Student: The target is inosine-5'-monophosphate dehydrogenase from Alphaproteobacteria: MIIKDLLDNILTNQRLVIIDADSTAYDAAVTMLKHKCGALLVCEKIKNGSLIGIVTERDLTFRVIPKDLDPKKTKVDKIMTKNPDTIKPEKTTIDAIKIMKSKGYRHLPVVNKKEIIGILSMRDLYDAHAELLQDSLKKHQEFMFGTGYGT

The starting minibinder is: SSAELFRKFFKDEEQTEEIVLEMFEFVSNGELEELYKFLAEVFGTDDPEEILELLGEFLEEFLEELQ

Computed backbone of the complex, before any changes:
């Protein structure tokens, strides 16, 4: 499955959520809650649009709270993943899963010539493939065995 | 029961993710005969209806654990 096609299907009602590197961990948590998302892209300046990092719920869970850091004083650039790996929108969803699994990422930015296209979550990738898997196998078995006994 | 079967799979998250990825690779490559044989081995049955039922339950549980 091509990443661009998946993003076109899942982004119809979702927004790409971006935060400034000078924002606090508290602001990141509030933004994630407001937009019901687990990751934010961190850009150099909103108008310039350069991707410099990604901050996730796991960063808050592992890099702020257990270290007893004040979320209102801890800047996102202190806890974010800097210069994250990205993937091009013409690559496959399997390519994305392999990168995310080998690197331990649960989110992967999709970028084309420095234009931020979207963000992939492992959940979105698995949901799409689970649907394809069930549909394809059901059709294959109906083709091979018919439906006379299985209905 | 299927809950007991899946409890055994989900003891080892890395192995479970490898099984799921292999399923996704087979379907993405259009290798549906290989997929069927792989699922039959994984689930310990060659009954087509049981394979479909177990696959649906397995994927539902796996996706819930992804949160």
């Amino acid at each position: 499955m091509i990443i661009k096609d998946l993003l076109d299907n899942i982004l119809t009602n979702q927004r790409l959520v971006i935060i400034d590197a000078d924002s606090t961990a508290y602001d990141a948590a509030v933004t994630m809650l407001k937009h019901k998302c687990g990751a934010l892209l961190v850009c150099e300046k909103i108008k310039n649009g350069s991707l410099i990092g990604i901050v996730t719920e796991r960063d808050l869970t592992f890099r702020v709270i257990p270290k007893d850091l004040d979320p209102k004083k801890t800047k996102v650039d202190k806890i974010m993943t800097k210069n994250p790996d990205t993937i091009k929108p013409e690559k496959t969803t399997i390519d994305a899963i392999k990168i995310m699994k080998s690197k331990g990422y649960r989110h992967l930015p999709v970028v084309n010539k420095k234009e931020i296209i979207g963000i992939l979550s492992m959940r979105d990738l698995y949901d799409a493939h689970a649907e394809l898997l069930q549909d394809s196998l059901k059709k294959h078995q109906e083709f091979m065995f018919g439906t006379g006994y299985g209905t | 029961s299927s809950a007991e079967l899946f409890r055994k799979f989900f003891k080892d998250e890395e192995q479970t993710e490898e099984i799921v990825l292999e399923m996704f690779e087979f379907v993405s490559n259009g290798e549906l005969e290989e997929l069927y044989k792989f699922l039959a081995e994984v689930f310990g049955t060659d009954d087509p209806e049981e394979i479909l039922e177990l696959l649906g339950e397995f994927l539902e549980e796996f996706l819930e654990e992804l949160q």

Tutor: Every structure and outcome here is a computed prediction, with no measurement behind it.

Student: Binder Leu32, in helix 3, rests against target His140. Does the Leu32→Glu variant lose affinity?

Tutor: Yes, affinity is predicted to fall, so the starting design stays the running best. Glu32 loses the His140 contact and only grazes target Ser136. A charged carboxylate is probably a poor substitute for leucine's nonpolar surface here.

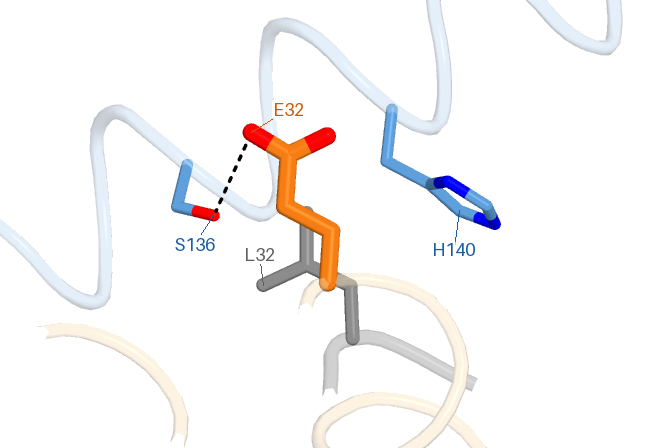
Leu32→Glu near target Ser136 and His140, with the old side chain gray, the new one orange and target residues blue. Dashes in these pictures mark polar contacts in a single prediction; the text goes by what most predictions agree on, which may be fewer bonds.

Student: Binder Ser28, in helix 2, brushes target Ile94 and His129. How would you characterise the impact of Ser28→Met/Leu32→Thr on the bound state?

Tutor: The modelled bound state is destabilised. Met28 reaches target Met1 and His129, and Thr32 meets Ser136 and His140, so added contacts are no guarantee. Threonine's polarity may cost something, but neither change can be blamed separately.

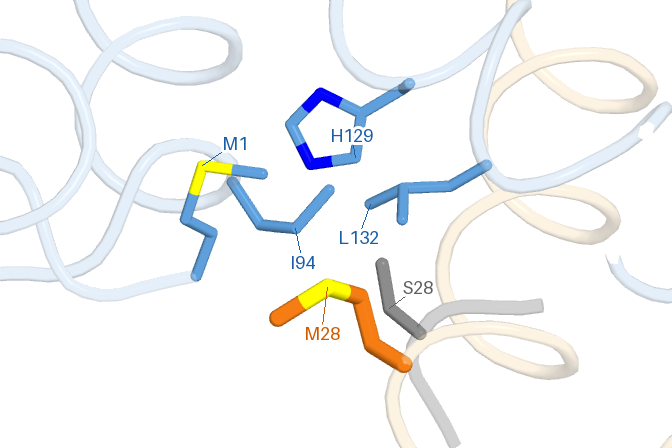
Ser28→Met near target Met1, Ile94, His129 and Leu132.

Student: Does binding survive Leu32→Val intact, with a shorter side chain facing target His140?

Tutor: Yes, predicted binding is about the same, and the running best stands. Val32 keeps His140 and adds target Ser136. Valine resembles threonine in shape but lacks the hydroxyl, suggesting that nonpolar character matters more here than length.

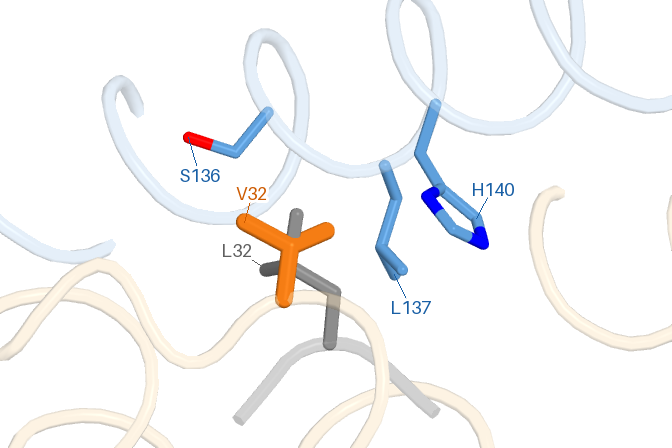
Leu32→Val near target Ser136, Leu137 and His140.

Student: Binder Leu39, in helix 3, makes only glancing contact with target Leu137. Does Leu39→Pro lose affinity?

Tutor: Yes, the predicted loss is large, and no reliable bound arrangement emerges. Proline lacks the backbone hydrogen that a helix needs for hydrogen bonding, so it probably disrupts the binder's own fold.

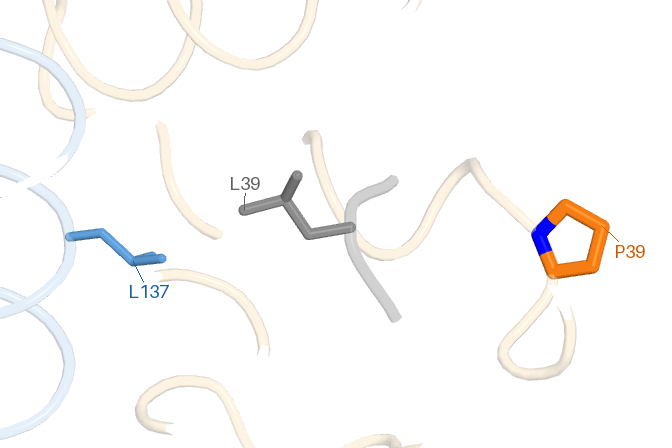
Leu39→Pro, laid onto the earlier design's pose, near target Leu137.

Student: Binder Glu17, in helix 2, skims target Lys101, while Glu49, in helix 4, has no lasting target contact. What does Glu17→Gly/Glu49→Ile do to the bound state?

Tutor: It is predicted to be destabilised. Gly17 still skims Lys101, and Ile49 just brushes target Tyr149, so the contacts explain little. Glycine may loosen the helix, or the lost charge near Lys101 may matter, but the changes are not separated.

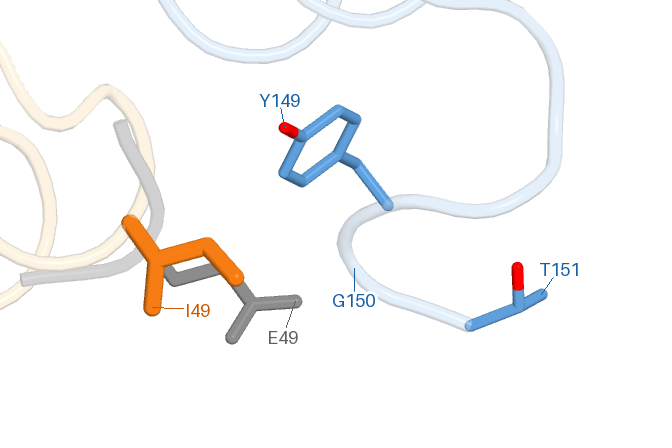
Glu49→Ile near target Tyr149, Gly150 and Thr151.

Student: In binder helix 4, Pro48 lies against target Gln141 and Phe145, and Phe62 against target Tyr126. Does binding survive Pro48→Ala/Phe62→Gln intact?

Tutor: No, it weakens greatly in the prediction, and the binder cannot be placed with confidence. Nonpolar rings disappear from both ends of the helix's contact stripe. Either loss, or both, could be responsible.

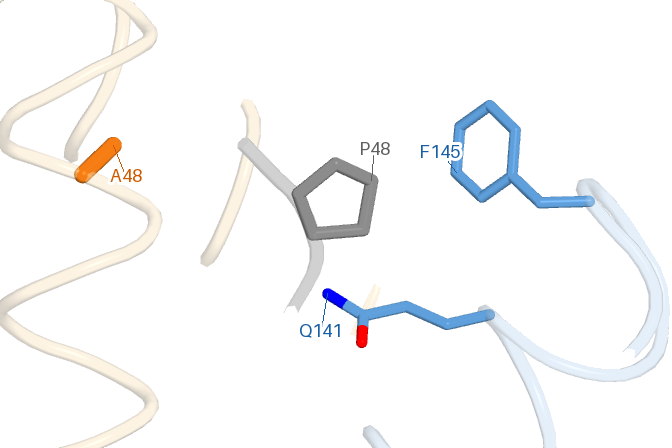
Pro48→Ala, laid onto the earlier design's pose, near target Gln141 and Phe145.

Student: Binder Tyr36, in helix 3, leans on target Gln141. Does Tyr36→Ala/Glu49→Gly lose affinity?

Tutor: No, predicted affinity is roughly preserved, and the running best is unchanged. Ala36 meets target Met144 and Phe145, while Gly49 stays clear of the target. Binder Leu32 and Leu35 also reach Met144, so repacking may make up for the missing ring.

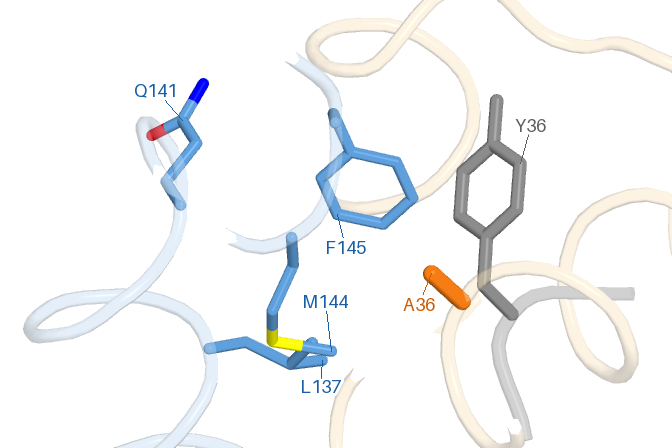
Tyr36→Ala near target Leu137, Gln141, Met144 and Phe145.

Student: Binder Phe24, in helix 2, nestles among target Ile97, Tyr126, His129 and Leu133. How would you characterise the impact of Phe24→Glu?

Tutor: The computed bound state is strongly destabilised, with no dependable placement of the binder. Burying a carboxylate in this largely hydrophobic patch would strip away its water with little compensation, which is the likely cause.

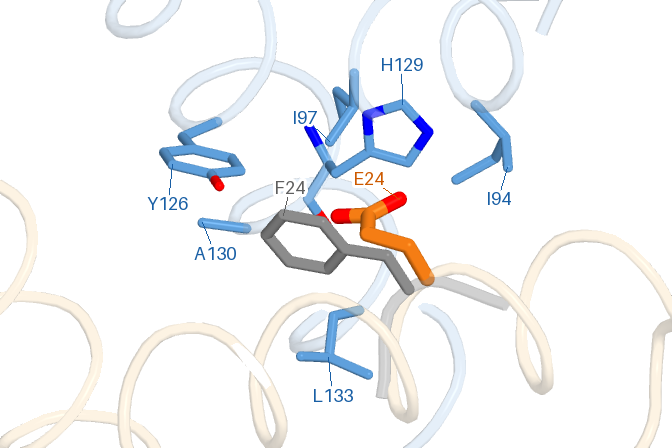
Phe24→Glu, laid onto the earlier design's pose, near target Ile97, Tyr126, His129 and Leu133.

Student: Binder Leu55, in helix 4, lightly touches target Leu133, Gln134 and Leu137. Does binding survive Leu55→Phe intact?

Tutor: No, it is expected to weaken sharply, and the complex has no trustworthy structure. Light contact need not mean spare room: the rigid ring may crowd the target helix or the binder's own core.

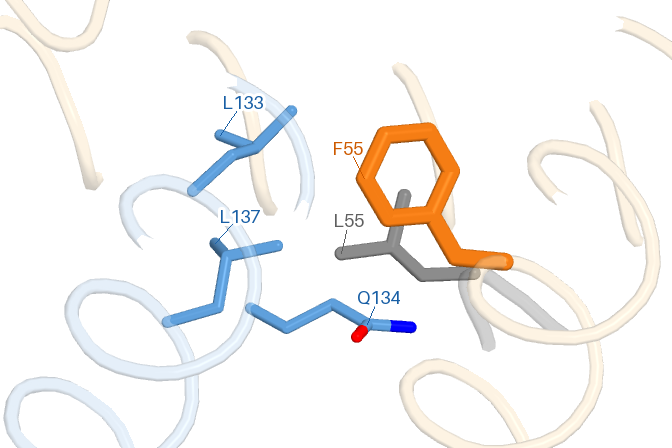
Leu55→Phe near target Leu133, Gln134 and Leu137.

Student: Back at binder Ser28, which brushes target Ile94 and His129, does Ser28→Glu lose affinity?

Tutor: No, it gains predicted affinity and becomes the running best. Glu28 lies along Ile94 and His129 and hydrogen bonds to the backbone of target Met1. Its length probably supplies packing while its tip finds a polar partner, a bond that methionine did not make.

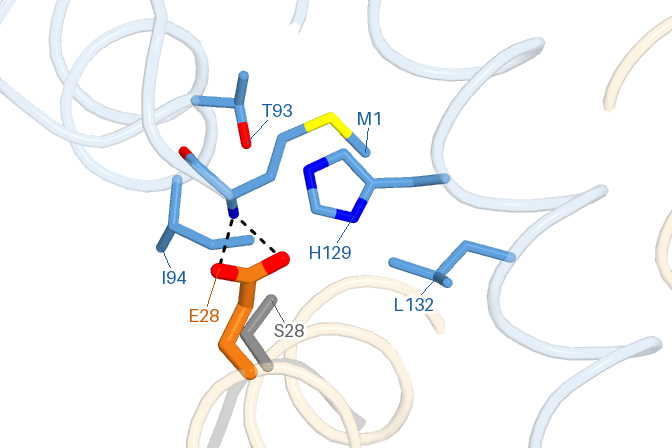
Ser28→Glu near target Met1, Ile94 and His129.

Student: With Glu28 carried forward, binder Glu25 in helix 2 touches target Ile94 and forms a salt bridge with Lys98. What does Glu25→Pro do to the bound state?

Tutor: The model has it destabilised. Pro25 keeps neither contact, and binder Glu28 slips off target His129. The missing salt bridge and proline's strain on the helix could both contribute.

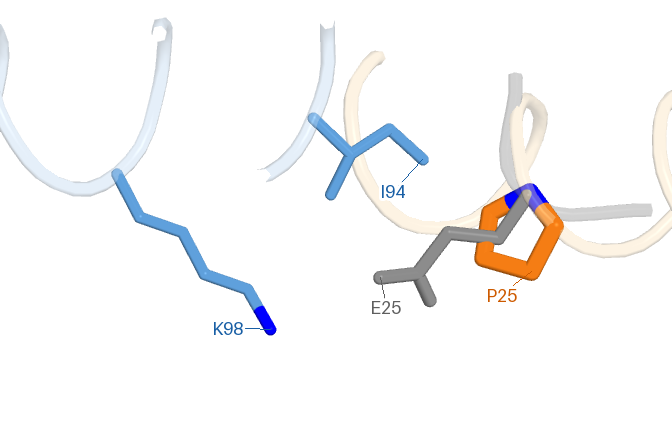
Glu25→Pro near target Ile94 and Lys98.

Student: Binder Phe24 now contacts target Ile94 as well as Ile97, Tyr126, His129 and Leu133. Does binding survive Phe24→Ile intact?

Tutor: Yes, and it improves in the prediction, giving a new running best. Ile24 gives up Ile97 but keeps the rest, while binder Glu17 and Leu21 reach target Tyr126, Glu17 with a hydrogen bond. Unlike glutamate, isoleucine keeps the patch hydrophobic, and its smaller size may let helix 2 settle better.

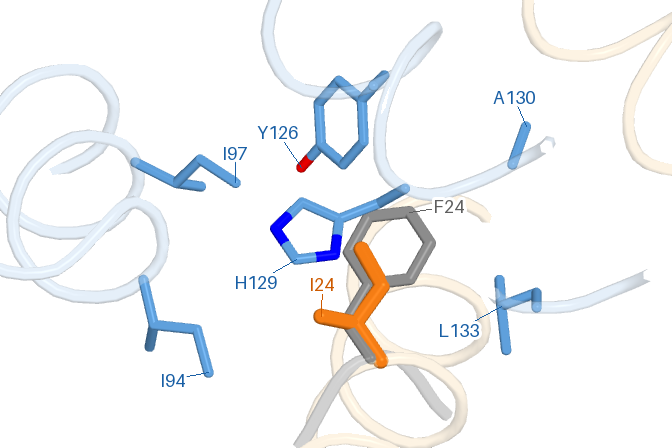
Phe24→Ile near target Ile94, Ile97, Tyr126, His129 and Leu133.

Student: The running best now carries Ile24 and Glu28. In its helix 3, Glu33 hydrogen bonds to target His140, and Leu39 grazes target Leu137. Does Glu33→Asn/Leu39→Trp lose affinity?

Tutor: Yes, a large loss is predicted. Asn33 retains the hydrogen bond, but Trp39 finds no stable target contact, and binder Val27, Glu28 and Tyr36 each lose a partner. Tryptophan's bulk may distort the helical bundle, though this variant cannot isolate it.

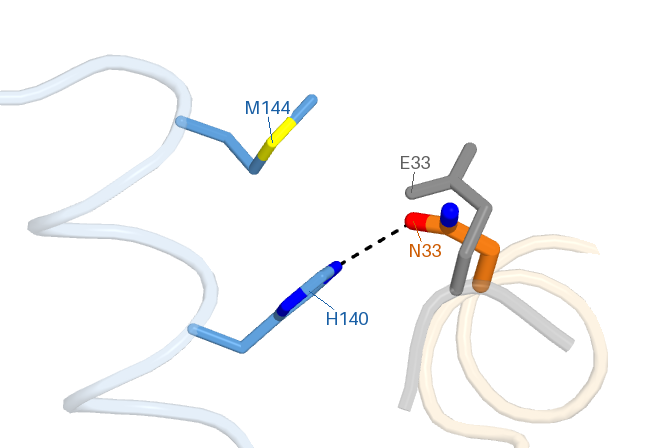
Glu33→Asn near target His140 and Met144.

Student: Binder Leu52, in helix 4, sits against target Leu137, Lys138 and Gln141. How would you characterise the impact of Leu52→Lys?

Tutor: The predicted bound state is essentially unaltered, so Leu52 stays. Lys52 only skims Leu137 and Gln141, while binder Leu39 gains contact with Leu137. The position may be exposed enough for lysine's charge to remain in water.

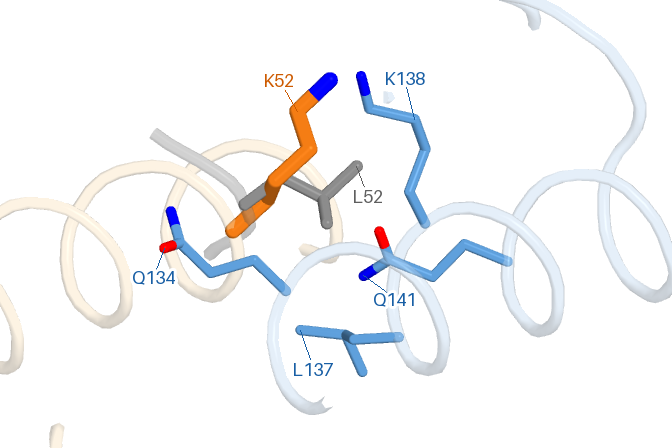
Leu52→Lys near target Leu137, Lys138 and Gln141.

Student: Binder Leu32 still rests on target His140. Does binding survive Leu32→Asp intact?

Tutor: No, modelled binding weakens greatly. Asp32 keeps His140 and hydrogen bonds to target Ser136, but binder Val27, Leu35 and Leu52 each lose a contact. As with glutamate, a carboxylate seems unwelcome here, and aspartate also suits helices poorly.

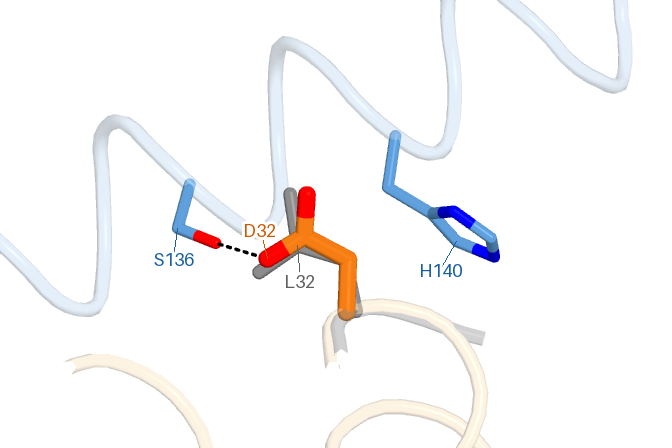
Leu32→Asp near target Ser136 and His140.

Student: Binder Val27, in helix 2, contacts target Leu132, Leu133 and Ser136, and Tyr36 now lies against target Leu137, Gln141 and Phe145. Does Val27→Asn/Tyr36→Ala lose affinity?

Tutor: No, it gains predicted affinity and becomes the running best. Asn27 stays against Leu133 and hydrogen bonds to Ser136, while Ala36 has no persistent target contact. The new bond is a plausible cause, since Tyr36→Ala appeared in a neutral variant earlier. That variant had another background and partner change, however, so the credit remains shared.

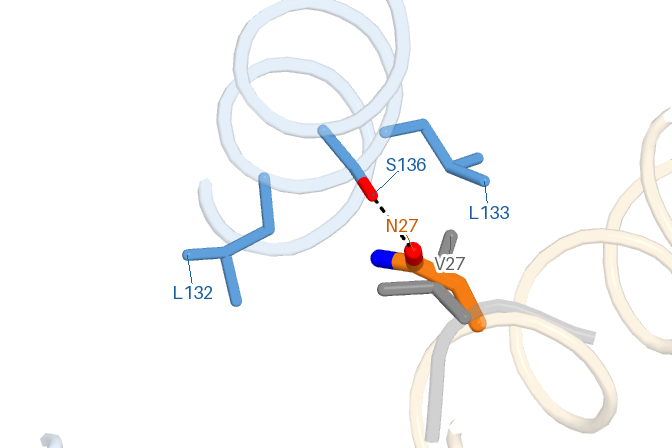
Val27→Asn near target Leu132, Leu133 and Ser136.

Student: Which design is best overall?

Tutor: That last one, carrying Phe24→Ile/Val27→Asn/Ser28→Glu/Tyr36→Ala. It is predicted to bind far better than the start, with a confidently modelled interface: SSAELFRKFFKDEEQTEEIVLEMIEFNENGELEELAKFLAEVFGTDDPEEILELLGEFLEEFLEELQ

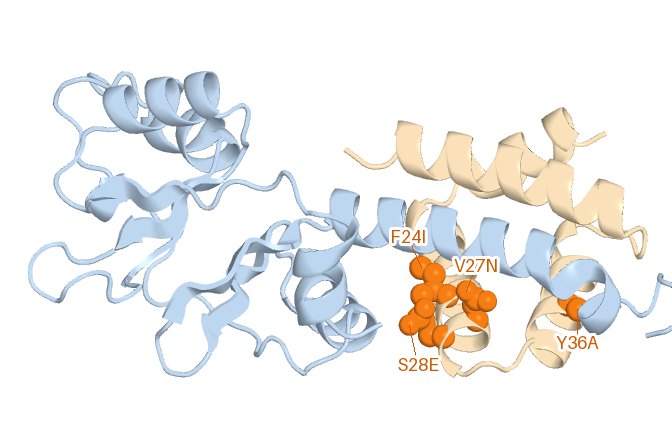
The final complex, with the target pale blue, the binder pale orange and side chains that differ from the start as orange spheres.

Student: What does this target want from a binder?

Tutor: The predictions favor a nonpolar face along the target helix bearing Tyr126, Leu133 and Leu137. Binder Ile24 fills the patch by target Ile94, Tyr126 and His129, doing better than phenylalanine. Binder Met23, Leu35 and Leu59 cover target Leu133, Leu39 and Leu55 meet target Leu137, and Phe62, Leu63 and Leu66 surround target Tyr126. Further along, binder Pro48 meets target Phe145, and position 32 suits leucine or valine against target His140.

Around that face, they favor polar side chains with specific partners: binder Glu28 with the backbone of target Met1, Glu25 with target Lys98, Glu17 with target Tyr126, Glu18 with target Lys101 and, less certainly, Asn27 with target Ser136. Binder position 36 can be small, and 52 tolerates lysine.

They disfavor acidic residues at binder positions 24 and 32, proline at 25 or 39, and a bulky ring at 55 or possibly 39. Replacing binder Pro48 and Phe62 together is also best avoided.